# Mutating an antibody Fv against a Chitinophaga protein

The target is the Activator of Hsp90 ATPase-like protein from Chitinophaga.

Target sequence: MEGLDEPFMLKFEYKEKPHILEVRPWIQQYKISYKVTVEECEITFEEDEEGQLRAIGDKHVHAGHTVDPQLLQDIARRIQETVNGQ

Starting Fv, with heavy chain (HC) and light chain (LC) each numbered sequentially: VH: QVQLVESGGGVVRPGRSLRLSCAASGFTSSRDLGNWVRQAPGKGLEWVAYINYDGSDKYYRDSVKGRFTISRDDSKNTLYLQMNSLRTEDTAVYYCARFIIERDRRGRIIDVEDVWGLGTTVTVSS VL: DIVMTQSPLSLSVTPGEPASISCRSSQSLVDSNGKNALDWYLQKPGHSPQLLIYLASNRYSGVPDRFSGSGSGTEYTLKISRVEAEDVGVYYCMQAYNNRNTFGQGTKLEIK

Predicted complex (target, then binder):
């Protein structure tokens, strides 16, 4: 309801590297997406058919640099927990 | 119950401008989506422009892109369509439509409300 | 733009008989969460359009249960199980996939 469009921060460590990420909800007619800049790549997270958030697309946005899929999975889980914990 | 009233239609020559307004009354959700849809005489419905709930996303049919601008003023609960460089093929009844989506805390849709105005007529003729 | 193609463009139906309207899209309307972003509208003579079905199969509030929607991907169907006189008008499918809500051409339903 209210606050669904408010950006929020994720703060965590992954493989001993700190991450501070802004999650930007993007509300469309029939879906909500979550946009996050991770390692200079803009990653979009959307729910799958089972209601679980996952990164959409598999772009290499900076000269062969690919974001670790497990990191993306961890971010998705943290977004889900934040949204569900409201 | 939400009601929409369009205004600003009229008869103009090609190349001129018009501004359509769509005033909403009644209680509305802060999450409504706005559309302008037109219908030429005897023809089908044709989507013209879209604006999301906070105005951050706007989309236009290709034939009006660069000439038309959709906007919203939530303090007046009003949608606008600024129509510049009008052409004879823009002649139509213009409907305002608002699509209101109620979501739960997880963003799942629990209800929708679809509201259309009665339309305002735009005639572009030399 | 996503092109929406309806068939038939015109129907003439005896009251009490079923009607079926097809809508085909030029690309899939299924998003990553499996939802079919296809809505159905009715425009009765002299009236503004009204929503009948959203997300391919959900009946809008107040719509009689003789109306049903089905389909997935690129092919969608609106069915009226028993046509009544009040059902006359023009039916449109509309894609809601990419915020450029393009409509089909319309299907005019008349009573014989």
């Amino acid at each position: 309801m209210e606050g669904l469009d408010e950006p929020f921060m994720l703060k965590f460590e992954y493989k001993e590297k700190p991450h501070i990420l802004e999650v930007r909800p993007w509300i469309q007619q029939y879906k909500i997406s979550y946009k996050v800049t991770v390692e200079e790549c803009e990653i979009t997270f959307e729910e799958d058919e089972e209601g679980q958030l996952r990164a959409i697309g598999d772009k290499h946005v900076h000269a062969g640099h690919t974001v670790d899929p497990q990191l993306l999975q961890d971010i998705a889980r943290r977004i889900q927990e934040t949204v569900n914990g409201q | 119950q939400v009601q929409l009233v369009e205004s600003g239609g009229g008869v103009v020559r090609p190349g001129r401008s018009l501004r359509l307004s769509c005033a909403a009354s009644g209680f509305t959700s802060s999450r409504d989506l706005g559309n302008w849809v037109r219908q030429a005489p005897g023809k089908g419905l044709e989507w013209v422009a879209y604006i999301n709930y906070d105005g951050s996303d706007k989309y236009y049919r290709d034939s009006v892109k660069g000439r038309f601008t959709i906007s919203r003023d939530d303090s007046k609960n009003t949608l606008y369509l600024q129509m510049n460089s009008l052409r004879t093929e823009d002649t139509a009844v213009y409907y305002c439509a608002r699509f209101i989506i109620e979501r739960d805390r997880r963003g799942r849709i629990i209800d929708v409300e679809d509201v259309w105005g009665l339309g305002t007529t735009v005639t572009v003729s030399s | 733009d996503i092109v929406m193609t309806q068939s038939p463009l015109s129907l003439s139906v005896t009251p009490g008989e079923p009607a079926s309207i097809s809508c085909r899209s030029s690309q899939s309307l299924v998003d990553s969460n499996g939802k079919n972003a296809l809505d159905w509208y009715l425009q009765k003579p002299g009236h503004s359009p009204q929503l009948l079905i959203y997300l391919a199969s959900n009946r809008y509030s107040g719509v009689p249960d003789r109306f049903s929607g089905s389909g997935s991907g690129t092919e969608y169907t609106l069915k009226i199980s028993r046509v009544e006189a009040e059902d006359v008008g023009v039916y449109y499918c509309m894609q809601a996939y990419n915020n450029r809500n393009t409509f089909g051409q319309g299907t005019k339903l008349e009573i014989k």

Every structure and binding effect here is computed, and none is an experimental measurement.

## Round 1: LC p.Leu55Phe

LC Leu55, in CDR-L2, rests against target Tyr30. Tighter or looser binding with phenylalanine?

Prediction: Far looser than the parent, our starting Fv.

The variant has no reliable pose to inspect. The larger ring may fit poorly beside target Tyr30.

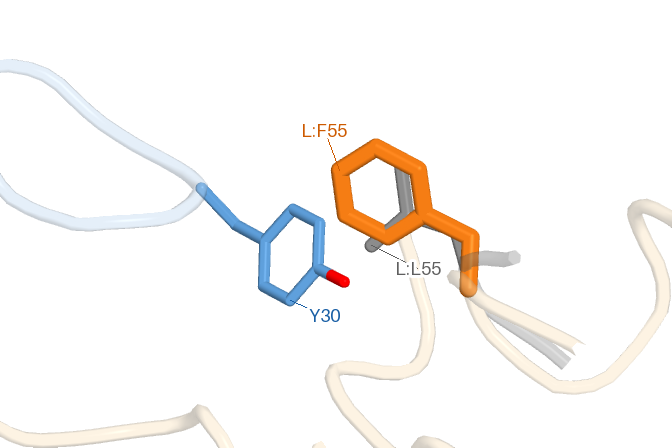
LC p.Leu55Phe near target Tyr30, with the old side chain gray, the new one orange and the target blue. Throughout, dashed lines are the polar contacts of just the one model drawn; the text follows the consensus of the predictions, so the two can differ.

## Round 2: LC p.Asp39Gly

LC Asp39, in CDR-L1, touches and hydrogen-bonds to target Tyr30. Would you expect glycine to improve on the parent?

Prediction: No, a large step backward.

The complex cannot be modelled with confidence. Glycine has no side chain to accept that hydrogen bond, and may also loosen the loop.

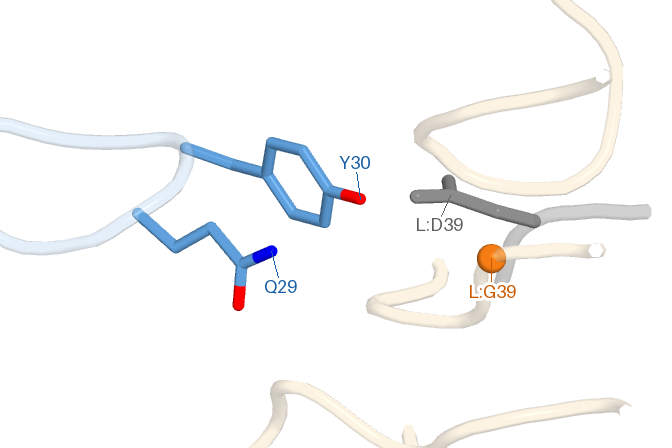
LC p.Asp39Gly with target Gln29 and Tyr30.

## Round 3: HC p.Asp57Met

HC Asp57, in CDR-H2, lies against target Trp26 and hydrogen-bonds to it. Should we worry that methionine might wreck binding?

Prediction: No, it seems to leave binding alone.

Methionine still touches the ring, and nonpolar contact perhaps offsets the lost bond. The parent stays.

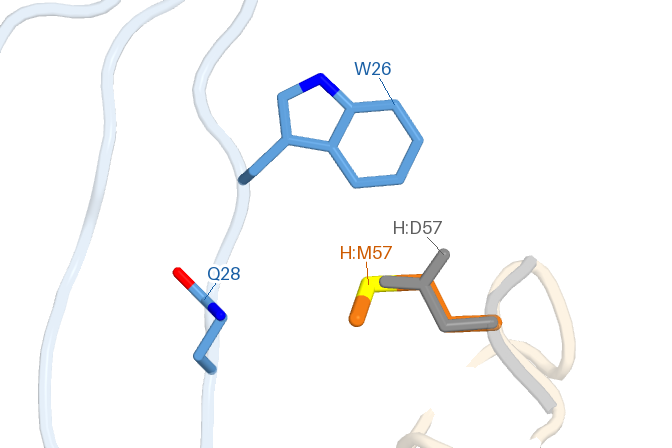
HC p.Asp57Met with target Trp26 and Gln28.

## Round 4: LC p.Asp31Phe

LC Asp31, in CDR-L1, only grazes target Lys31. Tell me, does the phenylalanine variant gain or lose affinity?

Prediction: It gains affinity and becomes the parent.

The ring meets target Tyr30 and Lys31. Covering an aromatic ring and lysine's hydrocarbon stem is probably worth more than a glancing charge attraction.

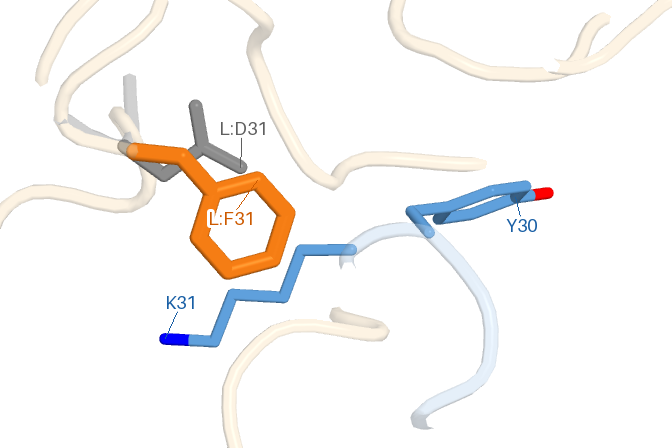
LC p.Asp31Phe with target Tyr30 and Lys31.

## Round 5: LC p.Ala96Ile

LC Ala96, in CDR-L3, touches target Tyr30. Should isoleucine be avoided here?

Prediction: Yes, binding drops, so alanine stays.

Isoleucine reaches target Gln29 as well as Tyr30, while HC Arg103 loses contact with target Met1. A branched side chain may crowd this spot and shift the partners.

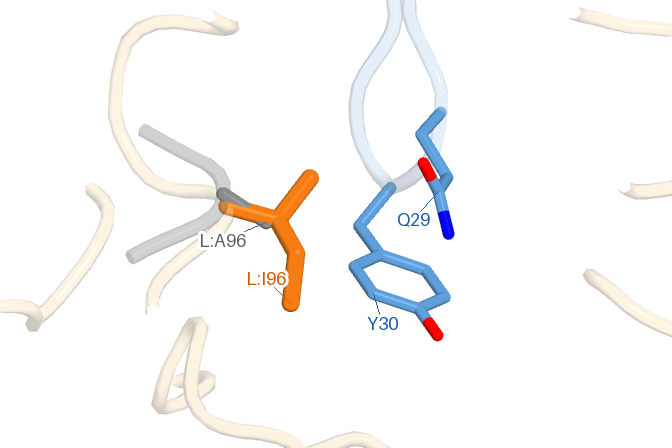
LC p.Ala96Ile with target Gln29 and Tyr30.

## Round 6: LC p.Ser32Phe

LC Ser32, in CDR-L1, hydrogen-bonds to target Glu46 and the backbone of target Glu47. Does phenylalanine strengthen binding?

Prediction: Yes, it does, and the mutation is carried forward.

The ring spreads across target Glu46, Glu47, Asp48, Arg54 and Ile56. Even charged residues offer carbon surfaces, and covering them apparently outweighs losing serine's bonds and the contact between HC Arg103 and target Met1.

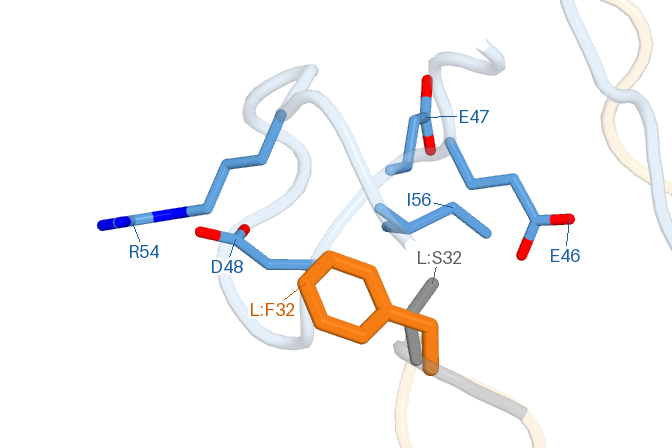
LC p.Ser32Phe with target Glu46, Glu47, Asp48, Arg54 and Ile56.

## Round 7: HC p.Asp111Gly

HC Asp111, in CDR-H3, has no lasting contact with the target. Tighter or looser with glycine?

Prediction: Neither, really.

Glycine makes no stable contact either, which likely explains the indifference. The parent stands.

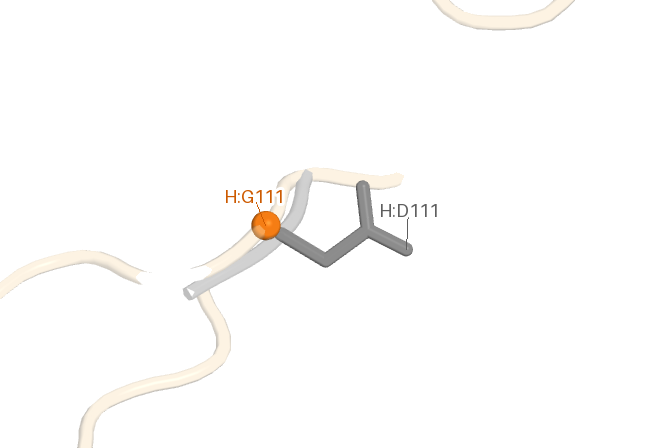
HC p.Asp111Gly, with no target residue near enough to draw.

## Round 8: HC p.Leu33Phe/p.Phe99Met

HC Leu33, in CDR-H1, touches target Gln29, while HC Phe99, in CDR-H3, touches target Gln29 and Tyr30. Would you say that phenylalanine and methionine, respectively, improve on the parent?

Prediction: Yes, an improvement, and both are kept.

HC Phe33 spans target Met1, Ile27, Gln28 and Gln29, and HC Met99 retains its predecessor's partners. HC Arg31 and Tyr53 pick up target Met1, and HC Ile101 gains target Tyr30 as LC Tyr54 loses it. Flexible methionine may make room for the new ring, but neither mutation can be credited alone.

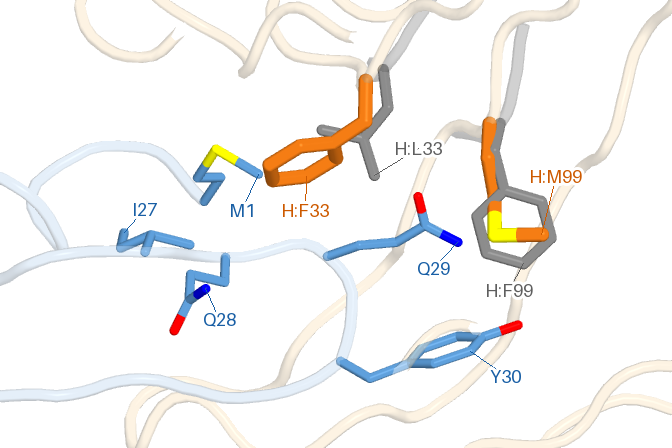
HC p.Leu33Phe/p.Phe99Met with target Met1, Ile27, Gln28, Gln29 and Tyr30.

## Round 9: LC p.Gly34Arg

LC Gly34, in CDR-L1, just brushes target Glu49. Should arginine here worry us?

Prediction: Yes, binding worsens, and glycine stays.

Arginine lies against target Glu49 without forming a salt bridge. HC Arg105 gains target Gln86 and LC Asn33 gains target Asp48, but HC Tyr53 loses target Met1. These contacts do not readily explain the decline; perhaps the loop needs glycine's flexibility.

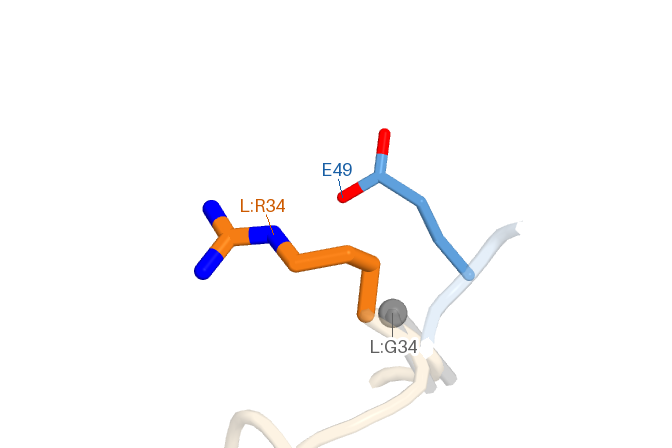
LC p.Gly34Arg with target Glu49.

## Round 10: HC p.Ser30Thr

HC Ser30, in CDR-H1, has no consistent target partner. Tell me, is affinity gained or lost with threonine?

Prediction: Neither; it is about unchanged, and the parent remains.

Threonine also finds no partner. HC Tyr53 again loses target Met1, suggesting that this contact alone matters little.

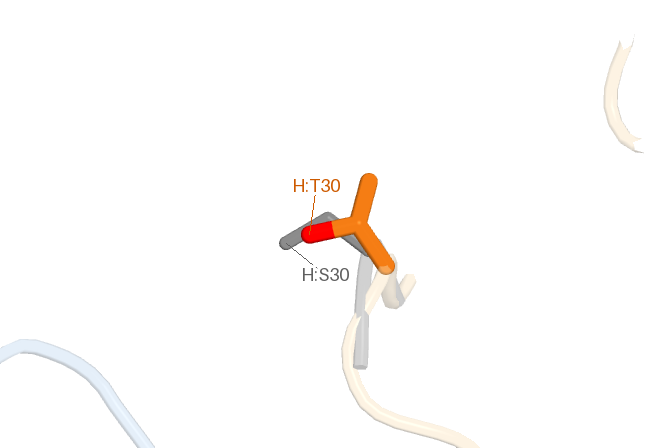
HC p.Ser30Thr, with no target residue in drawing range.

## Round 11: HC p.Arg108Pro / LC p.Phe32Ser

HC Arg108, in CDR-H3, forms a salt bridge with target Glu47, and LC Phe32 covers the surrounding patch. Should replacing them with proline and serine be avoided?

Prediction: Yes, binding drops, and neither is kept.

Proline makes no lasting contact, serine hydrogen-bonds to the target backbone at Glu47 and Glu49, and HC Arg31 and Tyr53 release target Met1. Round 6 suggests that removing the ring is costly; proline's share is unknown.

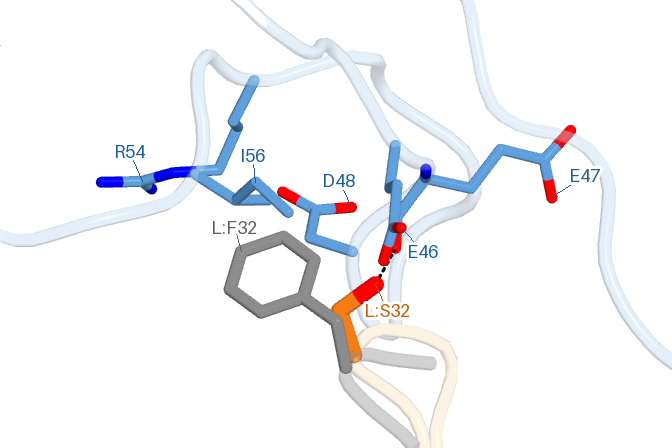
LC p.Phe32Ser with target Glu46, Glu47, Asp48, Arg54 and Ile56.

## Round 12: HC p.Arg108His/p.Ile109Val

In CDR-H3, HC Arg108 pairs with target Glu47 and HC Ile109 leans on target Tyr30. Do histidine and valine strengthen binding?

Prediction: No, binding stays about the same, and the parent is retained.

Histidine touches and hydrogen-bonds to target Glu47, and valine still meets target Tyr30. HC Arg106 gains a salt bridge to target Glu47 and a hydrogen bond to the backbone of target Gly51, while HC Arg103 loses target Ile32. These exchanges plausibly cancel.

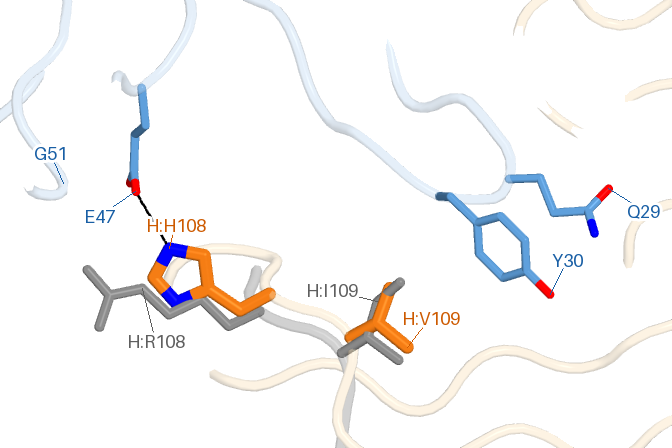
HC p.Arg108His/p.Ile109Val with target Gln29, Tyr30, Glu47 and Gly51.

## Round 13: HC p.Glu102Lys

HC Glu102, in CDR-H3, makes no persistent target contact. Tighter or looser once lysine reverses the charge?

Prediction: Neither, really, so glutamate stays.

Lysine also fails to engage the target, so charge here probably counts for little.

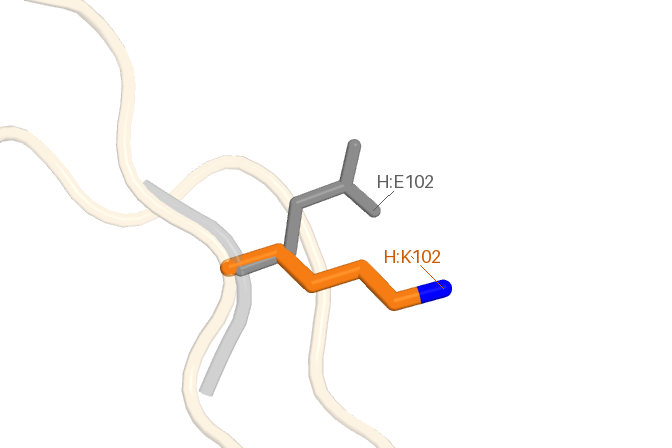
HC p.Glu102Lys, with no target residue close enough to show.

## Round 14: HC p.Ile100Leu

HC Ile100, also in CDR-H3, lacks a regular target partner. Would you expect leucine to better the parent?

Prediction: No, roughly equal, and it is not adopted.

Leucine likewise makes no firm contact, and its similar size presumably disturbs little.

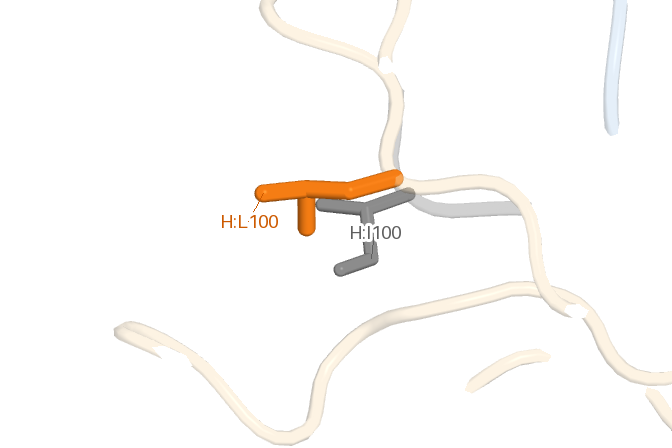
HC p.Ile100Leu, with the target too distant to draw.

## Round 15: HC p.Tyr53Trp / LC p.Leu55Phe

HC Tyr53, in CDR-H2, touches target Met1, Asp5 and Ile27, hydrogen-bonding to the aspartate. LC Leu55 rests on target Tyr30. Should we fear for binding with tryptophan and phenylalanine in their places?

Prediction: Yes, binding worsens, and the parent stands.

Both new rings keep the same neighbours, but the hydrogen bond disappears. That loss may hurt, although LC p.Leu55Phe, harmful alone in round 1, could account for the decline.

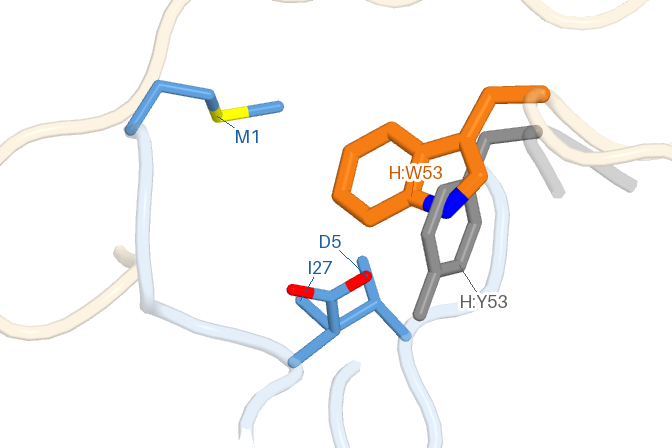
HC p.Tyr53Trp with target Met1, Asp5 and Ile27.

## What does this target want?

The best design combines HC p.Leu33Phe/p.Phe99Met with LC p.Asp31Phe/p.Ser32Phe. It is predicted to bind far better than the start, with a confidently modelled interface.

Final sequence: VH: QVQLVESGGGVVRPGRSLRLSCAASGFTSSRDFGNWVRQAPGKGLEWVAYINYDGSDKYYRDSVKGRFTISRDDSKNTLYLQMNSLRTEDTAVYYCARMIIERDRRGRIIDVEDVWGLGTTVTVSS VL: DIVMTQSPLSLSVTPGEPASISCRSSQSLVFFNGKNALDWYLQKPGHSPQLLIYLASNRYSGVPDRFSGSGSGTEYTLKISRVEAEDVGVYYCMQAYNNRNTFGQGTKLEIK

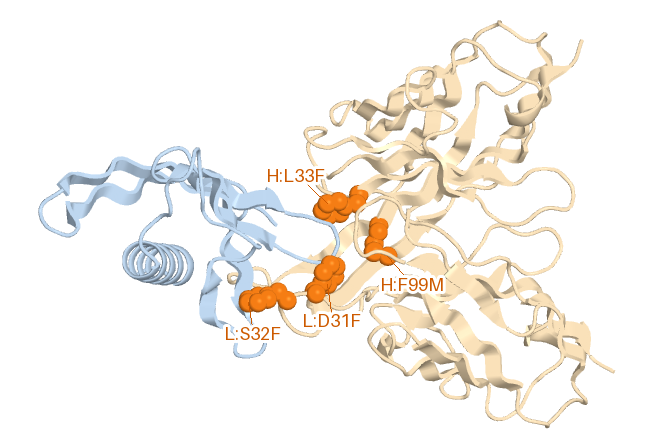
The final complex, with the target pale blue, the binder pale orange and the mutated side chains as orange spheres.

The predictions favor enclosing target Gln29 and Tyr30 with nonpolar side chains: HC Met99, Ile101 and Ile109, and LC Phe31, Leu55 and Ala96, with LC Asp39 supplying a hydrogen bond. They also favor broad aromatic contact, from LC Phe32 around target Glu47 and from HC Phe33, tested only alongside HC Met99, around target Ile27.

Polar contacts complete the modelled interface. HC Arg31 and Tyr53 hold target Asp5, and HC Arg103 bonds to the target backbone at Gln28 and Gln29. HC Asp57, at target Trp26, and HC Arg108, at target Glu47, appear replaceable by side chains that keep contact.

The predictions argue against extra bulk at LC Leu55 or Ala96, glycine in place of LC Asp39, and arginine in place of LC Gly34. The mutations tried at positions lacking stable target contact bring no expected gain.